Client: The target is a YqcC-like domain-containing protein from Gammaproteobacteria: MNKTYKVAAVLMDIEAELRSIGCWDLQAPPPEALRSEQPFAVDTLTFSQWLQFIFIPRMQFLIDQKQPLPNASGIAPMAEESFRGMQLPIKGLITALQTVDALLGSQSS

The starting binder is this nanobody, numbered sequentially along its chain: EVQLVESGGGLVKPGGSLRLSCAASGFTLSIYGMAWFRQAPGKEREFVSAIHRNGSTDYARSVKGRFTISRDNAKNSLYLQMNSLRAEDTAVYYCAALKDPVGYRDEVAYDYWGQGTLVTVSS

Predicted structure:
């Protein structure tokens, strides 16, 4: 069973869910916003922009370059916190993020 | 300037306890993922424990149930309470900070590191 294939599929699910809730931007942020020194680029990006412009491209690059995938991930809880109170239909997005967290956390300890 | 400074290491007998501290300066600890790693003589640095920005924690299997990671945001400090210490816990312990929780068990993912504090568990 190819974990890389499963991760690639869930990245597509994350994009689809972001689009469905209106959180997929058509225009990229300025390059300097992507080079933030802060966690999740919290000073320059929304959480959905961090997913779209940092997380997804980083994972796709690792997949394309056949590099090892990250060991352990905790994105879904941060998404739940970041979207709290926005009244968006985020259940599908959270499920997709839980899936990628589980896939990255399934490595032998 | 970002700095992490560990303290609290020392010599302790098996079964004993130590509490390690890590003081952060130059950044706000509470918005980072924080972790402890350790390196025994002749071995690679290994993951010990992490605490995420939201307060959730993770532990290496070898320390779970004996070690507790915590932080004090008011003091900008990270802690590791180590109980029921064993000889195999002898190592230099490092505090580290991570911008986001992707790859948090991998040492290569961490952005800032302390200098380490030595813990020796010996009869």
């Amino acid at each position: 069973m190819n974990k890389t294939y499963k991760v690639a599929a869930v990245l597509m699910d994350i994009e689809a869910e972001l689009r469905s809730i209106g959180c997929w931007d058509l225009q990229a942020p300025p390059p300097e916003a992507l080079r933030s020194e802060q966690p999740f680029a919290v000073d320059t990006l929304t959480f959905s922009q961090w997913l779209q412009f940092i997380f997804i491209p980083r994972m796709q690059f690792l997949i394309d370059q056949k590099q090892p995938l990250p060991n352990a991930s905790g994105i879904a809880p941060m998404a739940e916190e970041s979207f709290r109170g926005m009244q968006l239909p985020i259940k599908g997005l959270i499920t997709a993020l839980q899936t990628v967290d589980a896939l990255l956390g399934s490595q032998s300890s | 300037e970002v700095q992490l400074v560990e303290s609290g290491g020392g010599l302790v007998k098996p079964g004993g306890s130590l509490r390690l501290s890590c003081a952060a300066s130059g950044f706000t600890l509470s918005i980072y993922g924080m972790a402890w790693f350790r390196q025994a003589p002749g071995k690679e640095r290994e993951f010990v424990s992490a605490i995420h920005r939201n307060g959730s924690t993770d532990y290496a299997r070898s320390v779970k149930g004996r070690f507790t990671i915590s932080r004090d945001n008011a003091k900008n400090s990270l802690y590791l309470q180590m109980n029921s210490l064993r000889a195999e816990d002898t190592a230099v312990y490092y505090c580290a900070a991570l911008k986001d929780p992707v790859g948090y068990r991998d040492e290569v993912a961490y952005d800032y590191w302390g200098q380490g504090t030595l813990v020796t568990v010996s009869s």

Consultant: Every structure and outcome here is a computed prediction, and none is measured.

Client: Does Asn54Tyr in the binder help or hurt?

Consultant: It helps predicted binding. In CDR2, Asn54 rests against the target's Pro77, whereas tyrosine reaches its Met78 and Glu81. The larger ring probably covers this helix better. This mutant becomes the incumbent, the design that further changes build on.

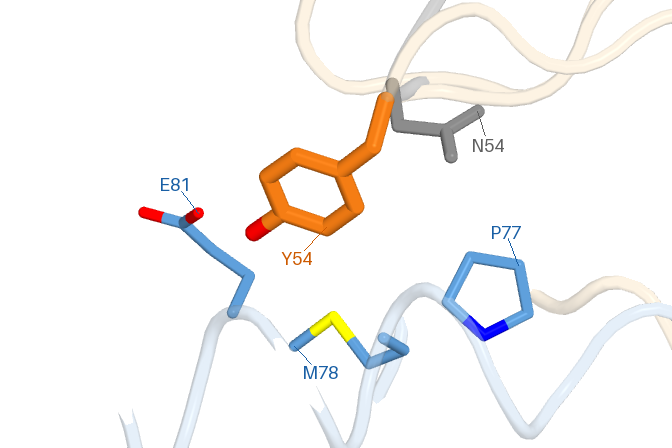
Asn54Tyr, with the old side chain gray, the new one orange, and target Pro77, Met78 and Glu81 blue. Dashes in these pictures mark polar contacts in a single prediction; the discussion ignores those that don't recur across predictions.

Client: How would you classify Tyr32Arg: affinity-enhancing, affinity-reducing or neutral?

Consultant: Strongly affinity-reducing, by prediction. Tyr32 in CDR1 lies against target Pro39, and with arginine the binder has no reliable placement. Aromatic rings stack well on proline, which a flexible, charged chain may not reproduce.

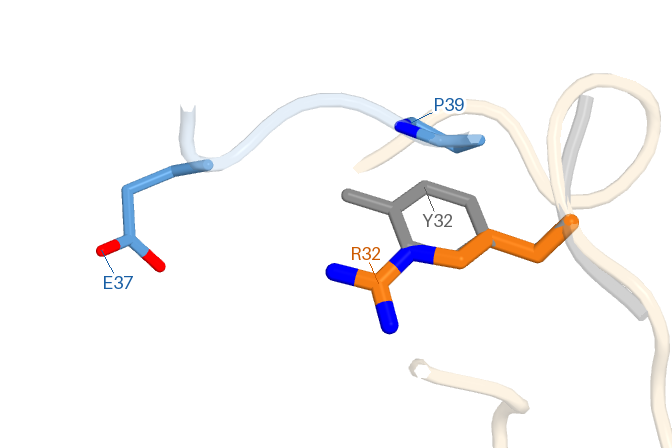
Tyr32Arg laid onto the earlier pose, beside target Glu37 and Pro39.

Client: After His52Tyr + Asp100Ile + Arg105Gln, does binding go down?

Consultant: Yes, predicted binding falls steeply. In the incumbent, His52 of CDR2 grazes target Gly74. In CDR3, Asp100 touches target Phe40 and Trp50 and forms a salt bridge with Arg58, while the binder's Arg105 lies along target Asn71 and Ala72. The mutant gives no trustworthy complex, and no single change can be blamed.

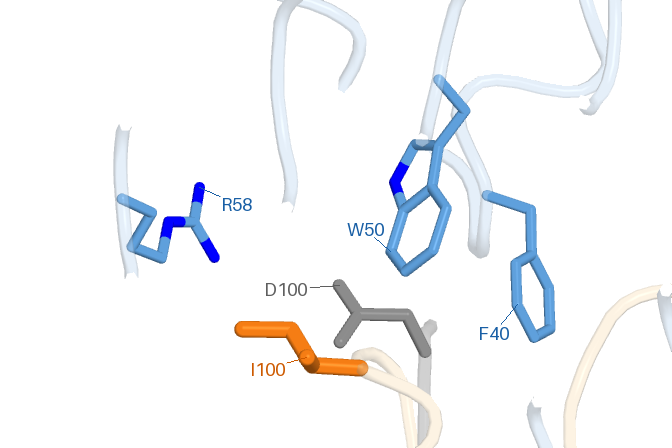
Asp100Ile with target Phe40, Trp50 and Arg58.

Client: Would Asp100Tyr bind less well than the incumbent?

Consultant: Yes, far less well in the prediction, with no dependable pose. Tyrosine might seem suited to the target's aromatic Phe40 and Trp50, but it adds bulk and removes the charge that pairs with target Arg58. Either could matter.

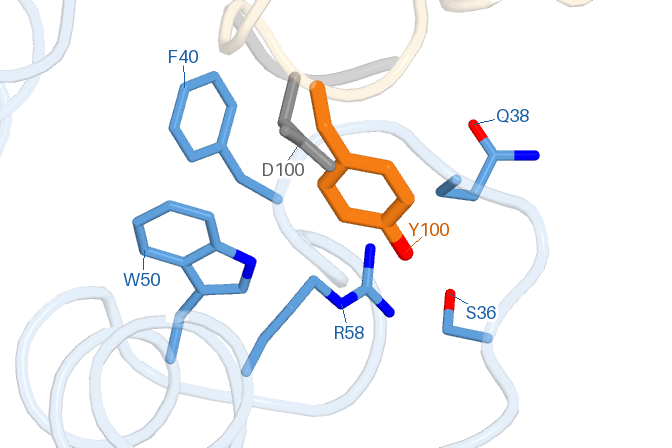
Asp100Tyr among target Ser36, Gln38, Phe40, Trp50 and Arg58.

Client: Is His52Leu a help or a hindrance?

Consultant: A help to modelled binding. Leucine only brushes target Gly74, as histidine does, but the binder's nearby Tyr54 gains contact with target Pro77. The benefit may therefore be indirect, through how CDR2 settles. Leu52 joins Tyr54 in the incumbent.

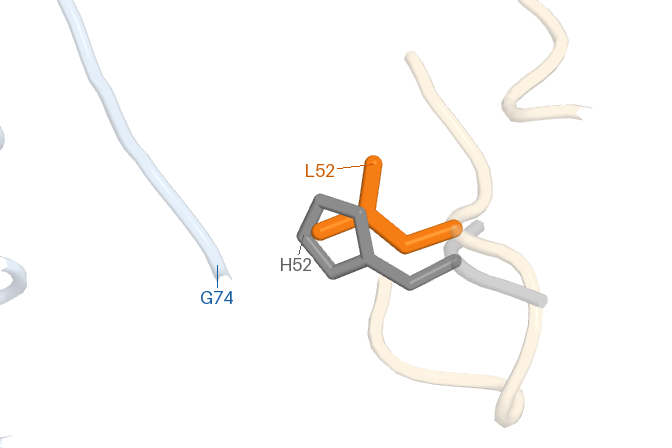
His52Leu beside target Gly74.

Client: Which class does Ile31Arg + Pro101Gly fall into?

Consultant: Sharply affinity-reducing, as computed. Ile31 in CDR1 touches target Pro39, while Pro101 in CDR3 nestles against target Phe40, Gly74 and Ile75, sharing a backbone hydrogen bond with that glycine. The mutant cannot be placed with confidence. Lost nonpolar contact or a looser loop could be responsible, but the two changes are not separated.

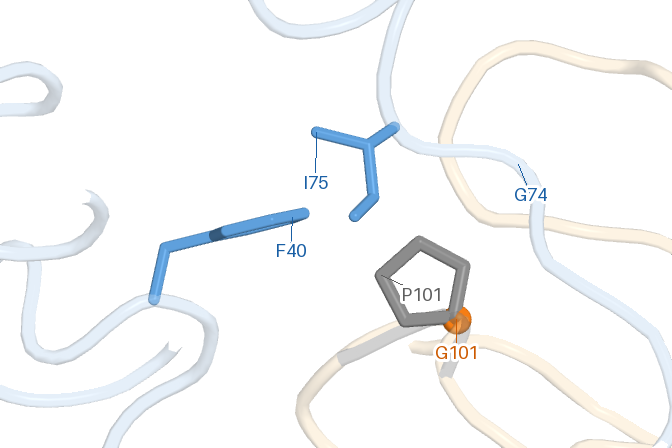
Pro101Gly overlaid on the earlier pose, with target Phe40, Gly74 and Ile75.

Client: Does binding drop with Leu29Ile?

Consultant: No, it is predicted to stay level. Neither side chain at this CDR1 position keeps contact with the target. The binder's Lys99 loses its hydrogen bond to the backbone of target Ser36, at no evident cost. The incumbent stays.

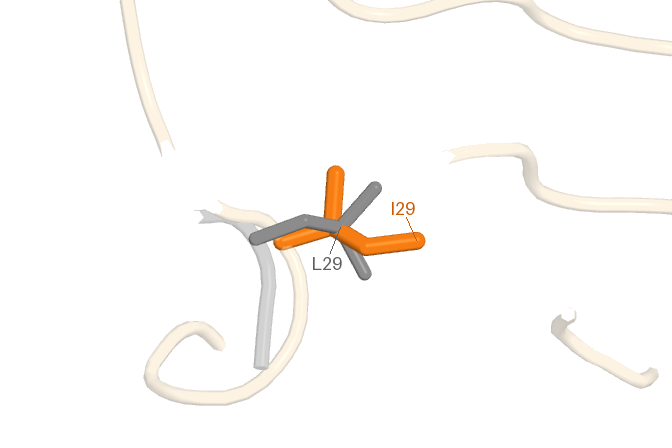
Leu29Ile, with no target residue near enough to draw.

Client: Would Lys99Arg be a weaker binder than the incumbent?

Consultant: No, it is expected to bind about as well. At this CDR3 position, both residues hydrogen-bond to the backbone of target Ser36 and lie along Glu37, Gln38 and Pro39, so either long, positive chain seems to suit that loop. An added backbone bond to target Phe40 brings no clear gain, and the incumbent keeps lysine.

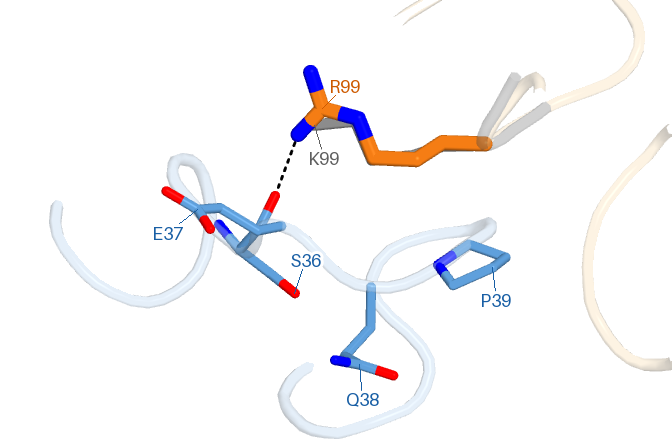
Lys99Arg along target Ser36, Glu37, Gln38 and Pro39.

Client: Does Asp100Tyr + Arg105Thr help or hurt?

Consultant: It hurts predicted binding badly, leaving no credible pose. It removes both the acid that pairs with target Arg58 and the arginine that, in this incumbent, hydrogen-bonds to target Ser108. Asp100Tyr is already very damaging alone, so this says little about threonine.

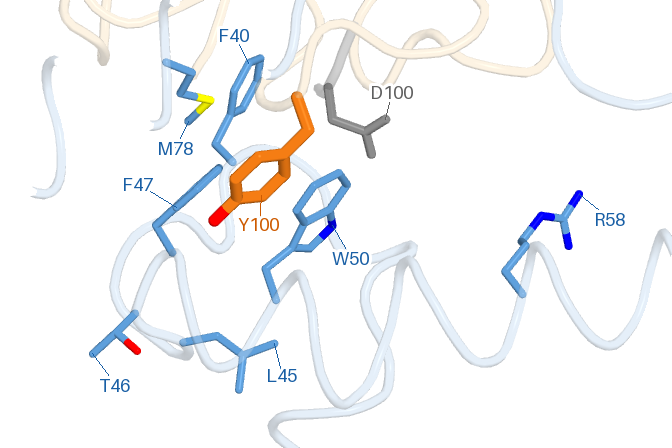
Asp100Tyr with target residues including Phe40, Phe47, Trp50 and Arg58.

Client: How does Lys99Leu + Pro101Leu classify?

Consultant: As heavily affinity-reducing in the prediction. No reliable complex emerges, so the new contacts are unknown. Leucine lacks lysine's amine for bonding to target Ser36, and it lacks proline's rigid ring beside target Phe40 and Gly74. Either loss might explain the result.

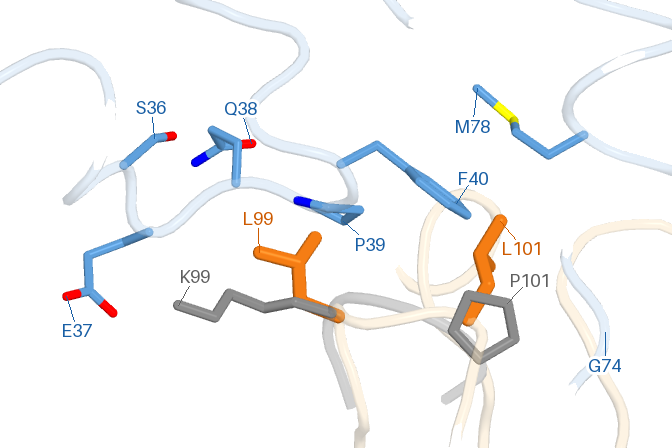
Lys99Leu + Pro101Leu laid onto the earlier pose, near target Ser36 through Phe40, Gly74 and Met78.

Client: With Arg105Leu, does binding go down?

Consultant: Yes, computed binding goes down. Leucine keeps the backbone hydrogen bond to target Asn71 and still touches Asn71 and Ala72, but the contact and hydrogen bond with target Ser108 disappear. Arginine's reach and polar tip apparently add something.

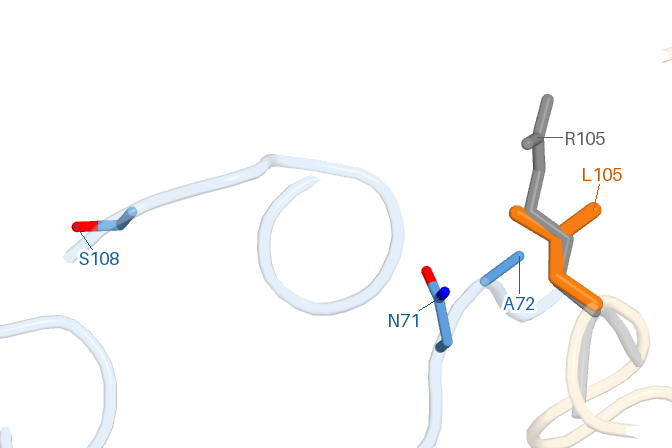
Arg105Leu with target Asn71, Ala72 and Ser108.

Client: Would Tyr104Glu bind less well than the incumbent?

Consultant: Yes, much less well, as modelled. Tyr104 in CDR3 lies over target Ala72 and Ser73, with a backbone bond to Asn71. With glutamate the binder's placement is uncertain. Swapping a broad ring for a charge that is costly to bury may unsettle this stretch.

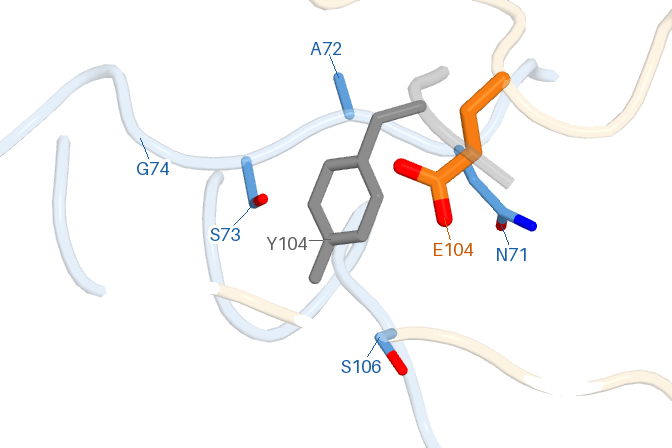
Tyr104Glu near target Asn71, Ala72, Ser73 and Gly74.

Client: And Lys99Met, help or harm?

Consultant: Great harm to predicted binding. The binder adopts a different pose, in which methionine touches target Pro70 instead of the loop from Ser36 to Pro39. Methionine is similar in length to lysine but uncharged, which suggests that the positive, hydrogen-bonding end helps hold the binder there.

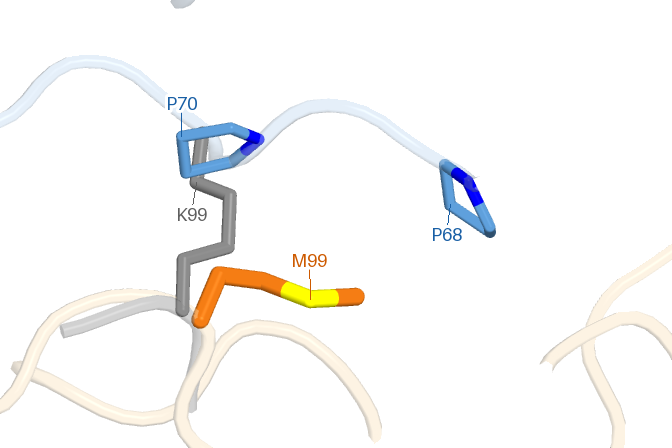
Lys99Met with the old binder laid onto the new pose, near target Pro68 and Pro70.

Client: Is Asp100Ile alone enhancing, reducing or neutral?

Consultant: It reduces predicted affinity. Isoleucine still touches target Phe40 and Trp50 and adds Pro39, but the salt bridge to target Arg58 is gone. The binder's Lys99 also lets go of target Ser36 and Gln38. Extra nonpolar contact seems a poor exchange for the charge pair.

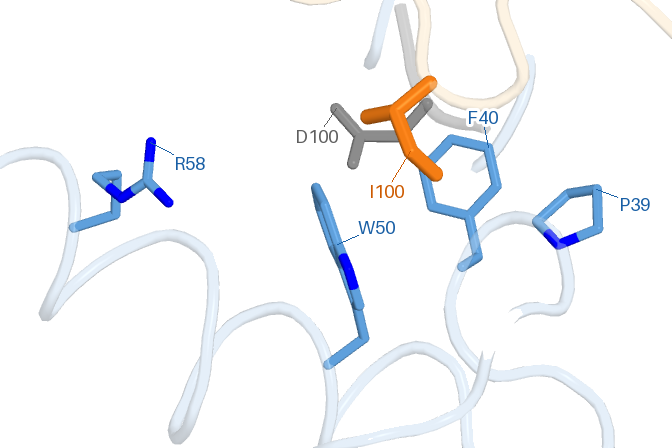
Asp100Ile among target Pro39, Phe40, Trp50 and Arg58.

Client: Does binding fall after Pro101Val + Arg105Gln?

Consultant: Yes, it is predicted to fall. Valine preserves proline's contacts, and glutamine keeps those with target Asn71 and Ala72 but misses Ser108. The binder's Asp106 gains a hydrogen bond to target Asn71. The missing Ser108 contact echoes Arg105Leu, although losing proline's stiffness could also contribute.

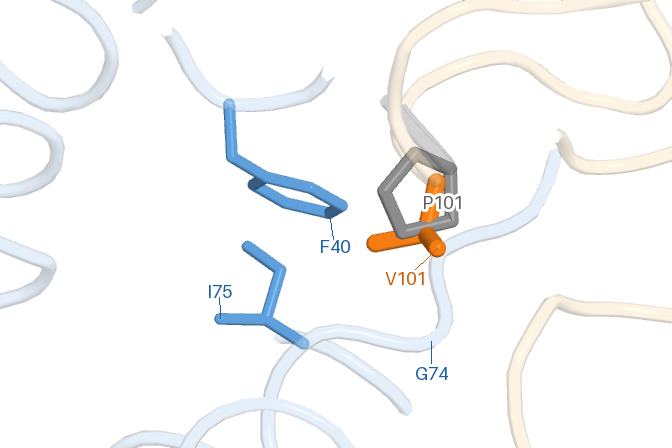
Pro101Val against target Phe40, Gly74 and Ile75.

Client: Would Leu29Ile + Gly33Thr + Lys99Arg bind less well than the incumbent?

Consultant: No, it is predicted to bind far better, and all three changes are kept. Neither CDR1 position holds a steady target contact, before or after. Arg99 bonds to the backbone of target Glu37 instead of Ser36, and the binder's Asp100 gains hydrogen bonds to target Trp50 and the Phe40 backbone. Some packing is lost: binder Tyr54, Asp100 and Val102 against target Glu81, Phe40 and Ile75, respectively.

Leu29Ile and Lys99Arg each look neutral alone, so Thr33 or the combination may reshape the loops, but no mutant isolates Gly33Thr.

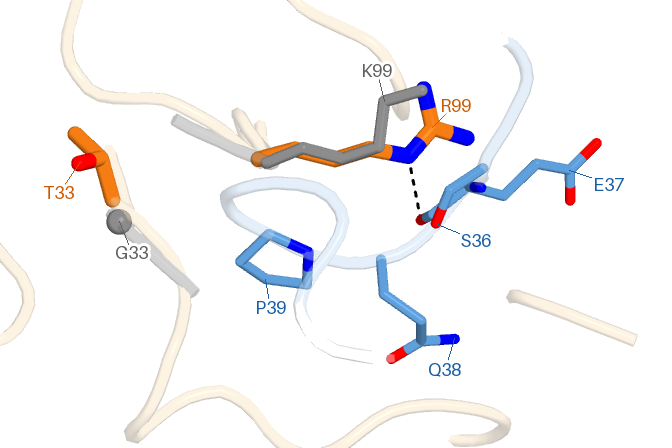
Lys99Arg + Gly33Thr with target Ser36, Glu37, Gln38 and Pro39.

Client: Does Tyr54Phe + Asp111Asn help or hurt?

Consultant: It helps computed binding, and both changes enter the incumbent. Phe54 keeps the contacts with target Pro77 and Met78 and regains Glu81, so the hydroxyl seems dispensable. Position 111 in CDR3 loses a negative charge but has no lasting target contact either way. The gain could come from either change.

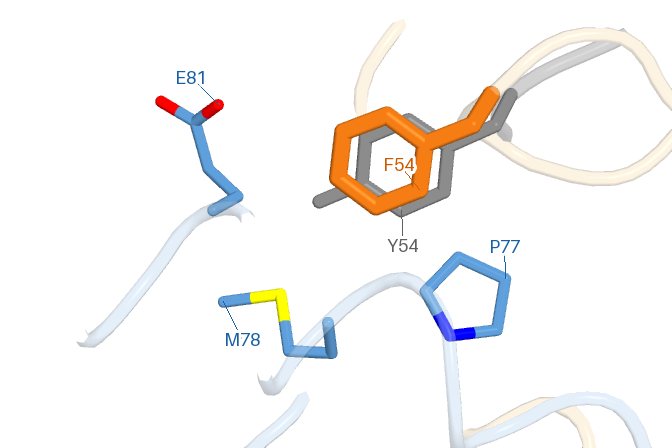
Tyr54Phe beside target Pro77, Met78 and Glu81.

Client: How would you classify Leu52Asp + Phe54Ser + Tyr104Ile?

Consultant: Strongly affinity-reducing, according to the prediction. Asp52 loses leucine's contact with target Gly74, and Ser54 loses the ring's hold on target Pro77, Met78 and Glu81. Ile104 retains tyrosine's backbone bonds and packing. The binder's Arg53 gains a salt bridge to target Glu81, and its Val102 replaces Pro101 against target Ile75. Lost nonpolar contact in CDR2 is a plausible cause, though the changes are not separated.

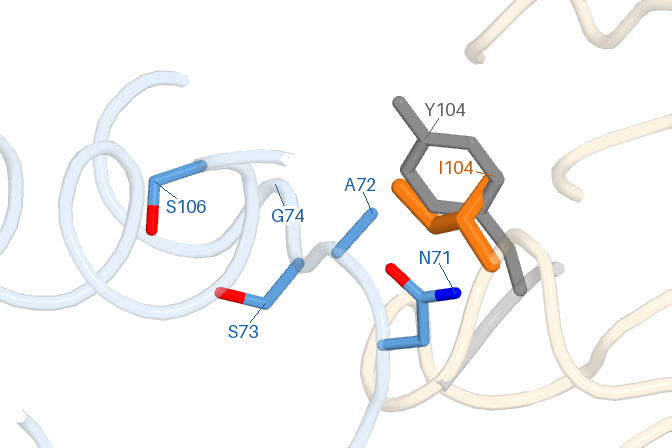
Tyr104Ile near target Asn71, Ala72, Ser73 and Gly74.

Client: Which design is best overall?

Consultant: The one carrying Leu29Ile + Gly33Thr + His52Leu + Asn54Phe + Lys99Arg + Asp111Asn. It is predicted to bind far better than the start, with a confidently modelled interface.

Its sequence is: EVQLVESGGGLVKPGGSLRLSCAASGFTISIYTMAWFRQAPGKEREFVSAILRFGSTDYARSVKGRFTISRDNAKNSLYLQMNSLRAEDTAVYYCAALRDPVGYRDEVAYNYWGQGTLVTVSS

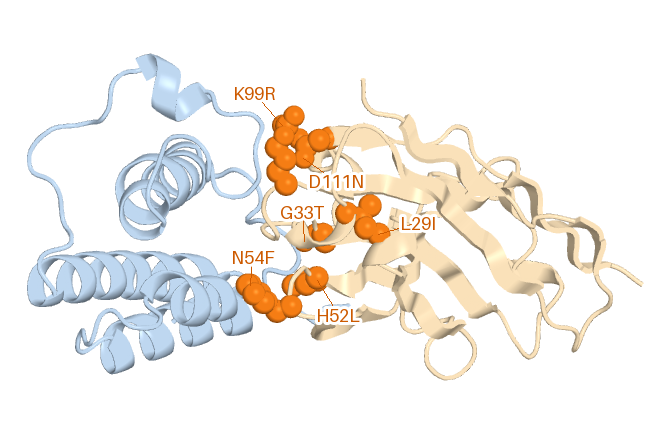
The final complex, with the target pale blue, the binder pale orange and side chains that differ from the start as orange spheres.

Client: So what does this target want from a binder?

Consultant: The predictions favor an interface carried by CDR3. Position 99 suits a long, positive side chain beside target Glu37, and position 100 an aspartate for target Arg58 and Trp50. Proline is the safest choice at 101, against target Phe40 and Gly74, though it is only ever replaced alongside other changes. Binder residues 103 to 106 hydrogen-bond to the backbone of target Asn71 and Ala72, with tyrosine favored at 104 and arginine at 105.

Around that core, they favor the binder's Tyr32 on target Pro39, leucine at 52, and an aromatic ring at 54 against the target helix bearing Pro77 and Met78. Ile29, Thr33 and Arg99 are best kept together. The predictions argue against removing the charge at 99 or 100, shortening Arg105, putting charged residues in place of the rings at 32 or 104, and making 52 and 54 small and polar.